Fitting a minibinder to a beta-lactamase-related domain

How can one small protein satisfy the backbone hydrogen bonds of a strand, cover the greasy face of a helix and accommodate the charges beside it? That is the problem posed by this site on a beta-lactamase-related domain-containing protein from Alphaproteobacteria. All structures and shifts in binding described here come from computation, not experiment.

The target sequence is MSGTTAGFDWFGHGGGFQGYISRTSVIPAHDIAITVLTNAVDGWAPGWANGIKFILQAFATHGAPSRRTHDWTGRWWTLWGAVDLVPFGAQVLVANPSFINPFIDAARIEVTGRDAGRIVQAAGYASHGEPVRRVRTKTGVSEIWLAGTRVRPERVVRTEMERKYPKGRRKKDA

The 74-residue starting binder is MIHVIVIIENLKTDEVLLEWEVDIEIEDGDVDVDVTEKKLSETFKKNPELYDAFRDAVKMFLKNTVEEKIKRSQ

The predicted pose of the binder on its target:
């Protein structure tokens, strides 16, 4: 790996550098390399490099989010965990934000209307062809149904948890 | 505080398409992602809507993966 700047040319492959961990992921079809260096441990660099690679490939293939898809975003919660919505072109990826590979076995939604779509790549909670719908209230989208699975916005879930389990408040000067 | 450097480059031309310095701050379970653009290629500069959408998707991805790891560590 060569041709990078800012003193990182010497570490263009996996390994440590001054308390940093690095990973390079390659998109051979486009001659693109993505290198991530981070002071975070526990395998963050490989997951982040692969995730950024996936996002870049999705945008290269499908384009920027369309007018219908651009607001299919955010983290949404079931009883067992969260999914992250990542829009690109006319589709939405339903990523799993668990640990290292949030895109492994991720579902895809083809958006067919402002608040309607269809599963075009299945995951464990939905089958190919099943409907997706967003339920809208006065304040916006209040829930999404991924086939038979309801997900709710993180802000709503977070607010409910703060009311039920109030924690000591501290304002930090970071 | 998590510091991340992201470099995207063309292997054939050795052109750097982008270089970001990313600061991820964690405060009371809230994760804030701040991107400083050190380098940005003409390809991205000429396509600002595409670039903005890409940047926002990556910021959300980074934020969300950090948030999930914090929750699992509790």
């Amino acid at each position: 790996m060569s041709g990078t700047t800012a003193g990182f040319d010497w570490f263009g492959h996996g390994g440590g550098f001054q308390g940093y961990i690095s990973r390079t992921s390659v998109i051979p079809a486009h001659d693109i390399a993505i290198t991530v260096l981070t002071n975070a441990v526990d395998g963050w660099a490989p997951g982040w490099a692969n995730g950024i690679k996936f996002i870049l490939q999705a945008f290269a293939t499908h384009g920027a989010p369309s007018r219908r898809t651009h607001d299919w975003t955010g983290r949404w919660w079931t009883l067992w965990g969260a999914v992250d919505l990542v829009p690109f072109g006319a589709q939405v990826l339903v990523a799993n934000p668990s640990f290292i590979n949030p895109f492994i076995d991720a579902a895809r939604i083809e958006v067919t209307g402002r608040d309607a779509g269809r599963i075009v790549q299945a995951a464990g909670y939905a089958s190919h062809g099943e409907p997706v719908r967003r339920v809208r209230t006065k304040t916006g989208v209040s829930e999404i149904w991924l086939a038979g699975t309801r997900v709710r916005p993180e802000r709503v879930v977070r607010t409910e948890m703060e009311r039920k389990y109030p924690k000591g408040r501290r304002k930090k000067d970071a | 505080m998590i510091h991340v450097i992201v470099i995207i480059e063309n292997l054939k031309t050795d052109e750097v398409l982008l270089e970001w310095e990313v600061d991820i701050e964690i405060e009371d379970g809230d994760v804030d992602v701040d991107v400083t653009e050190k380098k940005l290629s003409e390809t991205f500069k000429k396509n600002p809507e595409l670039y903005d959408a890409f940047r926002d998707a990556v910021k959300m991805f980074l934020k969300n993966t950090v948030e999930e790891k914090i929750k699992r560590s509790q």

The binder's first strand pairs with the target's backbone from A33 to N39, while its second helix lies against target W48, I52, I55 and F59. Substitutions always refer to the binder, and each variant is compared with the parent, the best design up to that point.

What happens with N64T, V66T and K69A, all in the second helix? N64 hydrogen-bonds to target R75 and D84, V66 rests on target W44 and W48, and K69 touches W44 while bonding to the backbone of target D42. Predicted affinity increases, and this variant becomes the parent. T64 bonds to both R75 and D84 and adds contact with target P97, while T66 and A69 touch only W44. Threonine's hydroxyl and methyl may suit a spot where charges border a proline, though the three substitutions cannot be credited separately.

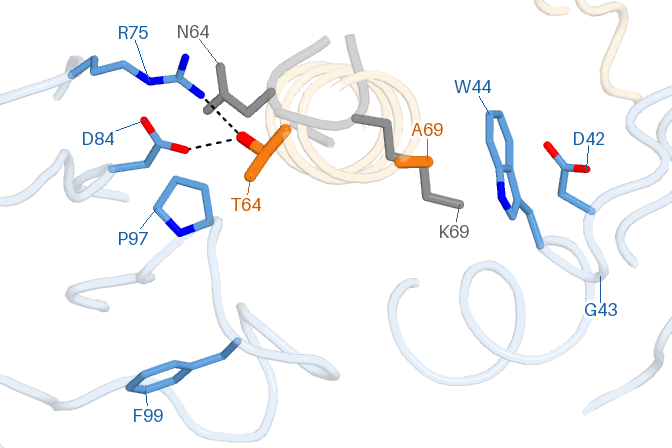
N64T and K69A near target W44, R75, D84 and P97, with old side chains in gray, new ones in orange and target residues in blue. Throughout, dashed lines are the polar contacts of just the one model drawn; the description keeps to bonds found in a majority of the models.

How does the same helix respond to A53L, F54H and V58I? A53 sits against target F59 and P65, F54 against I55, L56 and F59, and V58 against I52 and I55. The variant is a far poorer predicted binder. L53 retains only P65, H54 only F59 and I58 only I52, and binder L50 loses target F59 and A64. A polar ring among hydrocarbons, with added bulk nearby, probably unsettles the helix's fit.

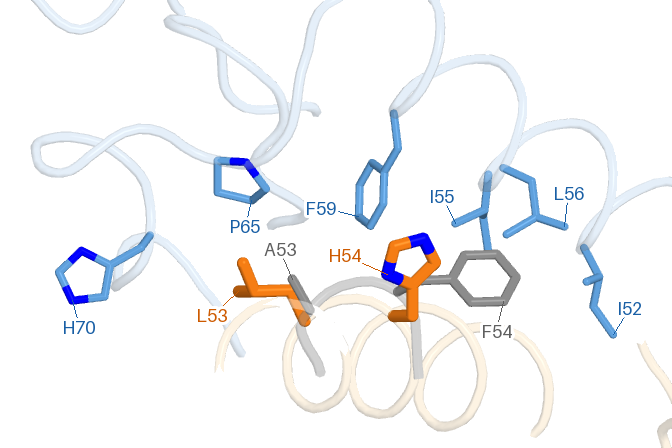
F54H and A53L beside target I55, L56, F59 and P65.

Suppose the substitutions are K12L, F54L and L62V. Loop residue K12 touches target D31, F54 covers target I55, L56 and F59, and L62 leans on target W48. Where does predicted affinity go? It falls steeply. L12 still meets D31, but L54 gives up I55 and V62 hardly reaches W48. Both helix residues remain hydrophobic while shrinking, which suggests that reach matters as well as greasiness, although K12L may contribute.

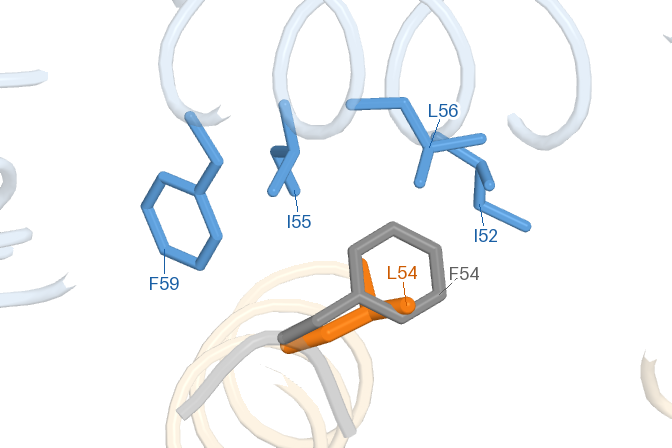
F54L among target I52, I55, L56 and F59.

What about F54H together with E68D? F54 again starts on target I55, L56 and F59, and E68 lies against target P97 and S98. Predicted affinity decreases sharply. D68 preserves both contacts, whereas H54 loses I55. Every replacement of F54 so far drops that contact and belongs to a much poorer predicted binder, so the large nonpolar ring is probably needed, though it is never changed alone.

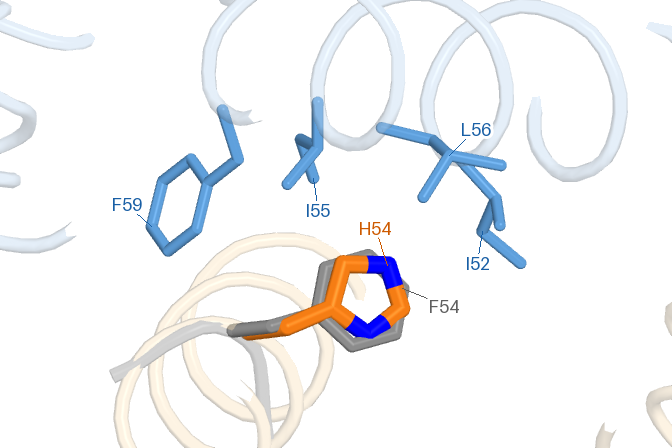
F54H with target I52, I55, L56 and F59.

How do K12N, F44Y and A53V compare with the parent? K12 contacts target D31, F44 in the first helix grazes target L56, and A53 faces target F59 and P65. The result is a much poorer predicted binder. N12 gains a hydrogen bond to D31, Y44 still only grazes L56, and V53 adds target P87. However, binder V58 loses target I55 and binder F61 loses target I52. The branched valine may wedge the helix out of place, trading central contacts for peripheral ones.

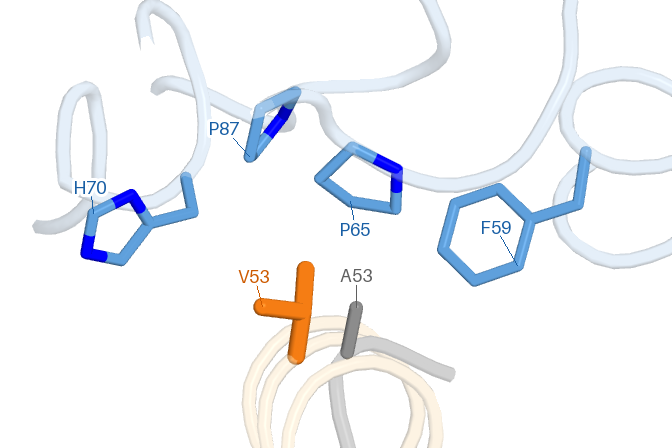
A53V near target F59, P65 and P87.

What follows from H3N and D14G? H3, in the first strand, bonds through its backbone to target T38 and N39, and D14 has no lasting contact with the target. Predicted affinity is essentially unchanged, and the parent stays. N3 keeps the backbone bonds and also packs and hydrogen-bonds against target Y20, while G14 makes no steady contact. The backbone probably does most of the work at position 3.

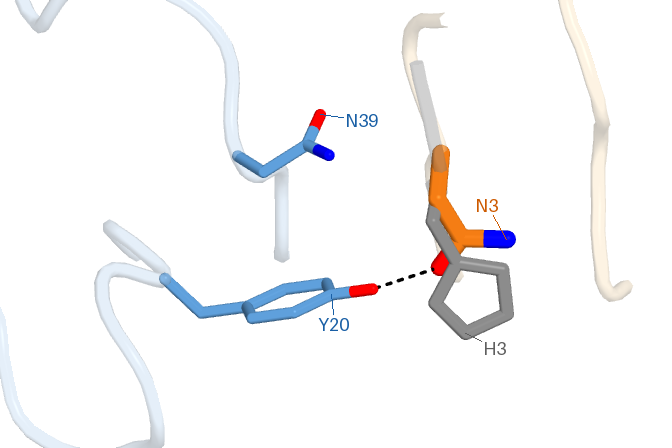
H3N beside target Y20 and N39.

Now take A53L and V58L, where A53 touches target F59 and P65, and V58 touches target I52 and I55. What do two leucines do? They lower predicted affinity greatly. L58 holds both isoleucines, but L53 loses F59, as does binder A57. All three variants that enlarge A53 fare badly, so limited room there is the likelier explanation, without clearing V58L.

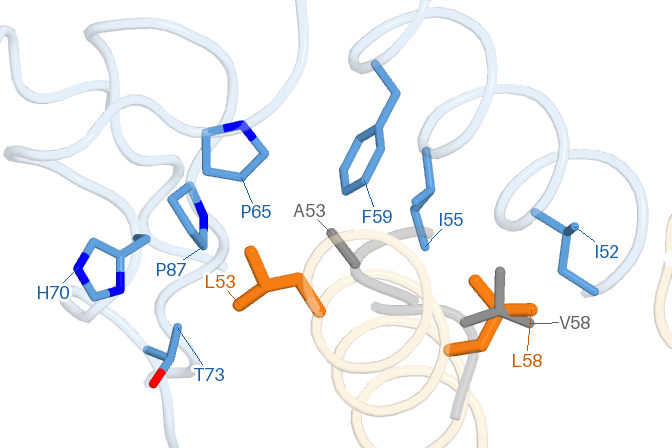
A53L and V58L near target I52, I55, F59 and P65.

What is the effect of F61L, T64N and A69K? F61 spans target W48, G51, I52, I55 and F103. T64 bonds to target R75 and D84 and touches P97, and A69 rests on target W44. Predicted affinity decreases. L61 picks up target P102 but loses both isoleucines, N64 loses P97, and K69 forms a salt bridge with target D42. Leucine seems too small to replace the ring, but this variant also undoes two substitutions carried in the parent, so the cause may be shared.

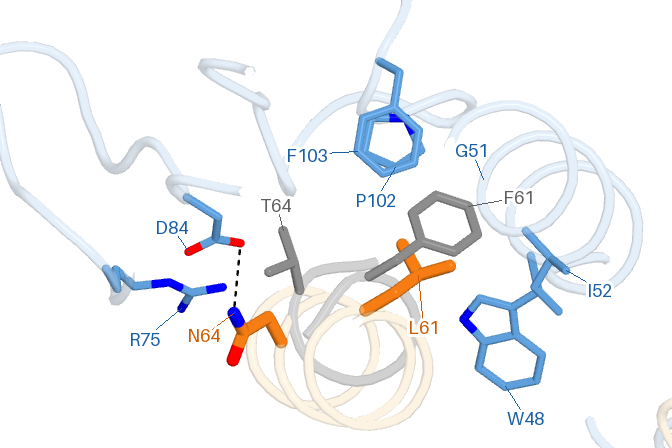
F61L and T64N among target W48, I52, R75, D84 and F103.

How do the strands take I8W and I24F? I8 lies against target I34 and L56, and I24, in the second strand, against target W48. This is a far poorer predicted binder. W8 keeps its partners and adds target I32, and F24 still meets W48, but binder F61 comes off target I52. The larger rings may crowd the space between strands and helix, and isoleucine's preference for strand geometry could also matter.

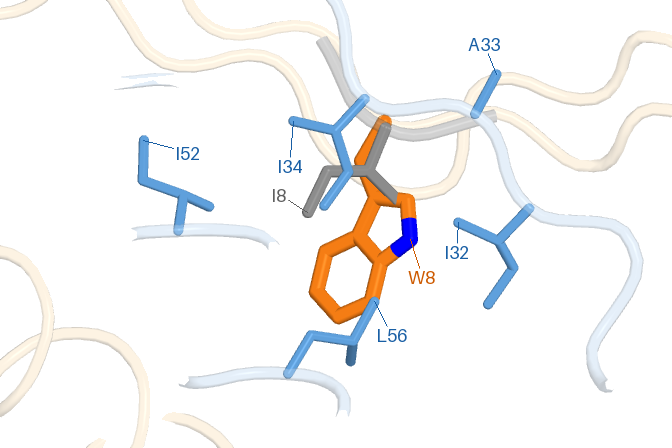
I8W near target I32, I34 and L56.

What if H3N is paired with T43V? H3 makes its backbone bonds to target T38 and N39, while T43, in the first helix, has no persistent target partner. Predicted affinity stays about level, so neither substitution is kept. N3 again preserves the backbone bonds and hydrogen-bonds to target Y20, and V43 finds no steady partner. That extra bond may only replace one to water.

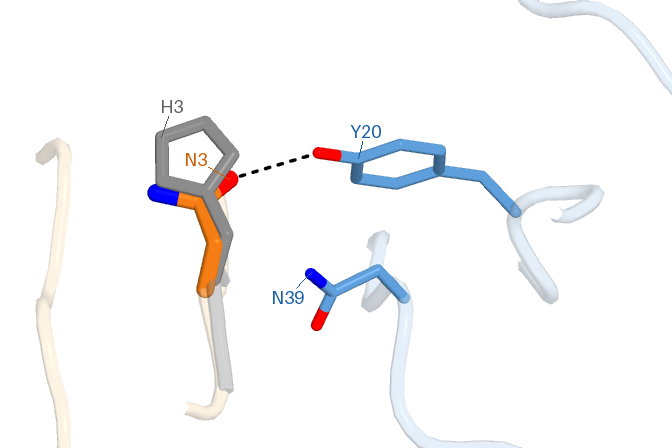
H3N with target Y20 and N39.

Where do E9D and V58M lead? E9 pairs backbone to backbone with target A33, and V58 sits on target I52 and I55. The variant is a better predicted binder and becomes the parent. D9 and M58 keep exactly those partners, while binder I2 leaves target W48 and binder K12 leaves target D31. The contacts do not explain the gain. Flexible, unbranched methionine may settle against the isoleucines more comfortably, and it generally favors helices more than valine does.

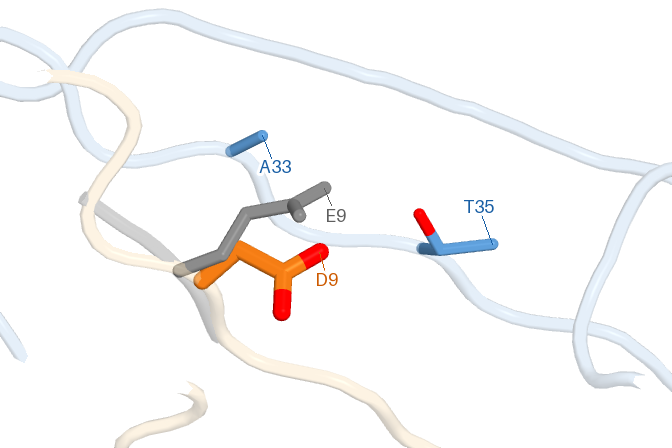
E9D beside target A33 and T35.

What do D9E and R72E do to this parent? D9 pairs with the backbone of target A33, and R72, near the end of the second helix, hydrogen-bonds to the backbone of target S98. Predicted affinity drops a long way. E9 maintains the pairing, but E72 loses the bond and merely brushes target I100, and binder M58 loses target I55. Glutamate cannot donate a hydrogen bond as arginine does, making R72E the more plausible cause.

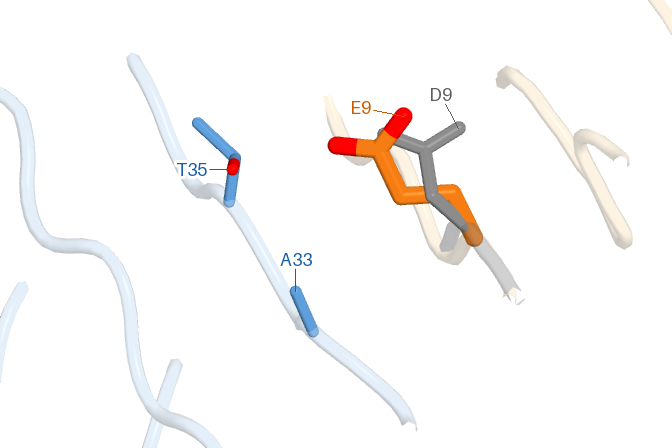
D9E next to target A33 and T35.

Consider D9W, I24M and L62W. D9 has its backbone link to target A33, and both I24 and L62 press on target W48. How does this combination fare? Its predicted affinity is much lower. W9 adds packing on A33 and a hydrogen bond to target T35, and M24 and W62 remain on W48, yet binder F61 loses target I52. Crowding around W48 is a reasonable guess. With the earlier L62V variant, this hints that position 62 wants an intermediate size.

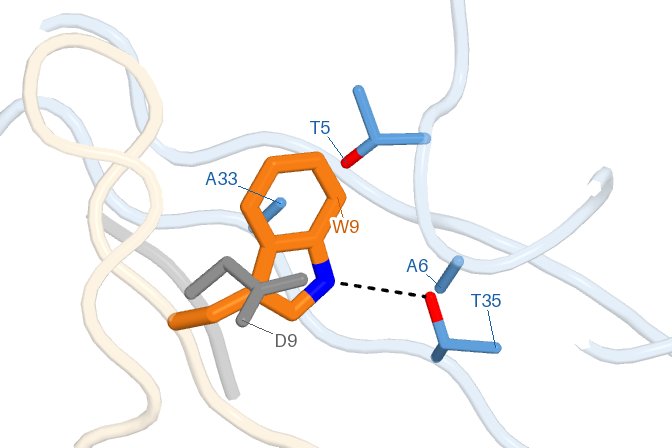
D9W near target T5, A6, A33 and T35.

What comes of M1G with D9E? M1 bonds through its backbone to target N39, and D9 to target A33. Predicted affinity hardly moves, and the parent is retained. G1 makes only glancing contact with N39, while E9 pairs as before. Unless the two effects cancel, either acid serves at position 9. That points to V58M as the source of the earlier gain, and to R72E as the source of the loss when it accompanied D9E.

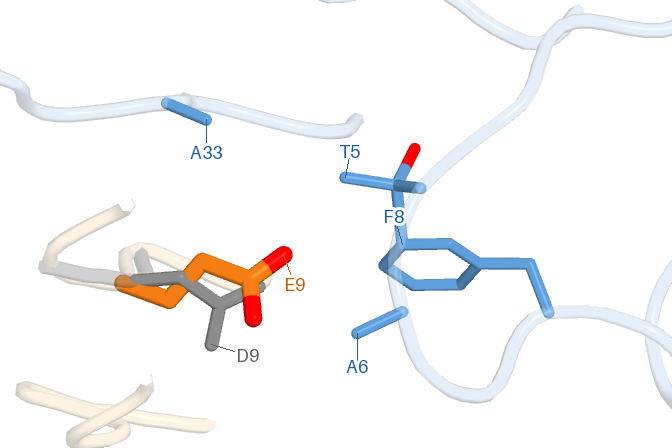
D9E near target T5, A6, F8 and A33.

How do L50T and A57F affect the second helix? L50 covers target F59, G63 and A64, and A57 touches F59. Together they give a far poorer predicted binder. T50 keeps only A64. F57 reaches target I55, F59, V86, F88 and F103, but binder M58 loses I55 and binder M60 loses F103. The ring may win its contacts by displacing its neighbors, or the loss of leucine may dominate, and this variant cannot tell the two apart.

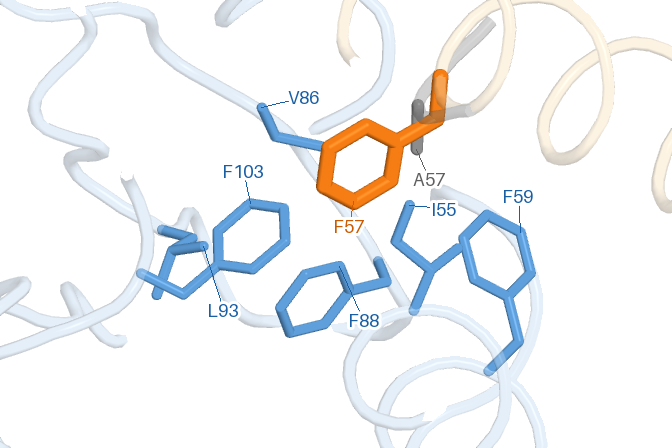
A57F among target I55, F59, V86, F88 and F103.

What results from H3R and E67K? H3 has backbone bonds to target T38 and N39 and packs against N39, while E67 forms a salt bridge with target R75. There is a large decrease in predicted affinity. R3 keeps the backbone bonds but not the packing, and K67 has no stable target contact. Losing the salt bridge and placing a positive charge near R75 is the likely cause, although tolerance of asparagine at position 3 need not extend to arginine.

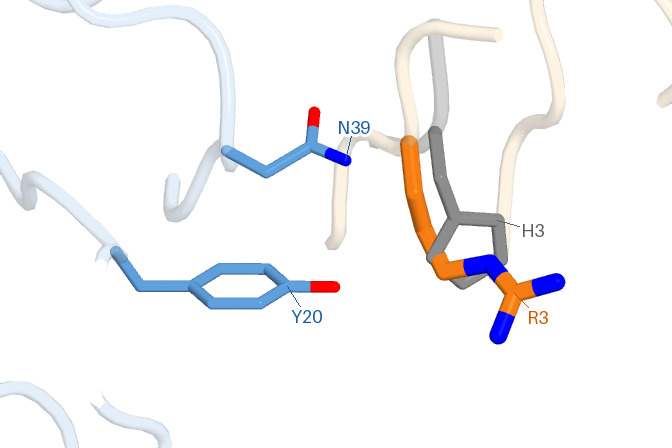
H3R beside target Y20 and N39.

The best design overall is the E9D and V58M variant, which also carries N64T, V66T and K69A. It is a far better predicted binder than the start, and its modelled interface is a confident one.

Its sequence is MIHVIVIIDNLKTDEVLLEWEVDIEIEDGDVDVDVTEKKLSETFKKNPELYDAFRDAMKMFLKTTTEEAIKRSQ

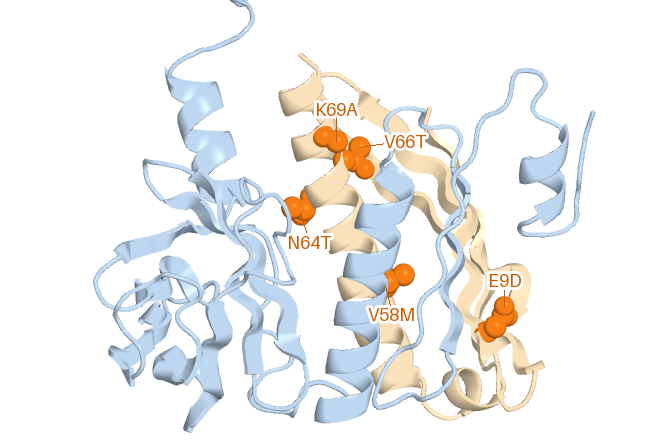
The final complex, with the target in pale blue, the binder in pale orange and the side chains that differ from the start as orange spheres.

What, then, does this target want? Since substitutions always come in groups, the preferences at single positions are inferences. The predictions favor a strand that pairs with the target through the backbone of binder residues 3, 5, 7, 9 and 11, with histidine or asparagine at 3 and either acid at 9. On the helix, they favor phenylalanine at 54 and 61 and methionine at 58 to cover the target's hydrophobic face around I52 and I55, with leucine at 50 and 62 and small alanines at 53 and 57 facing target F59.

At the polar rim, they favor binder T64 between target R75 and D84, binder E67 opposite R75, and binder R72 donating to the backbone of target S98. Binder T66 and A69 accompany T64 in the better predicted designs. They disfavor reversing the charge at 67 or 72, replacing the two helix phenylalanines with smaller or more polar residues, and adding bulk at 8, 24, 53, 57 or 62, where a larger side chain often coincides with lost packing nearby.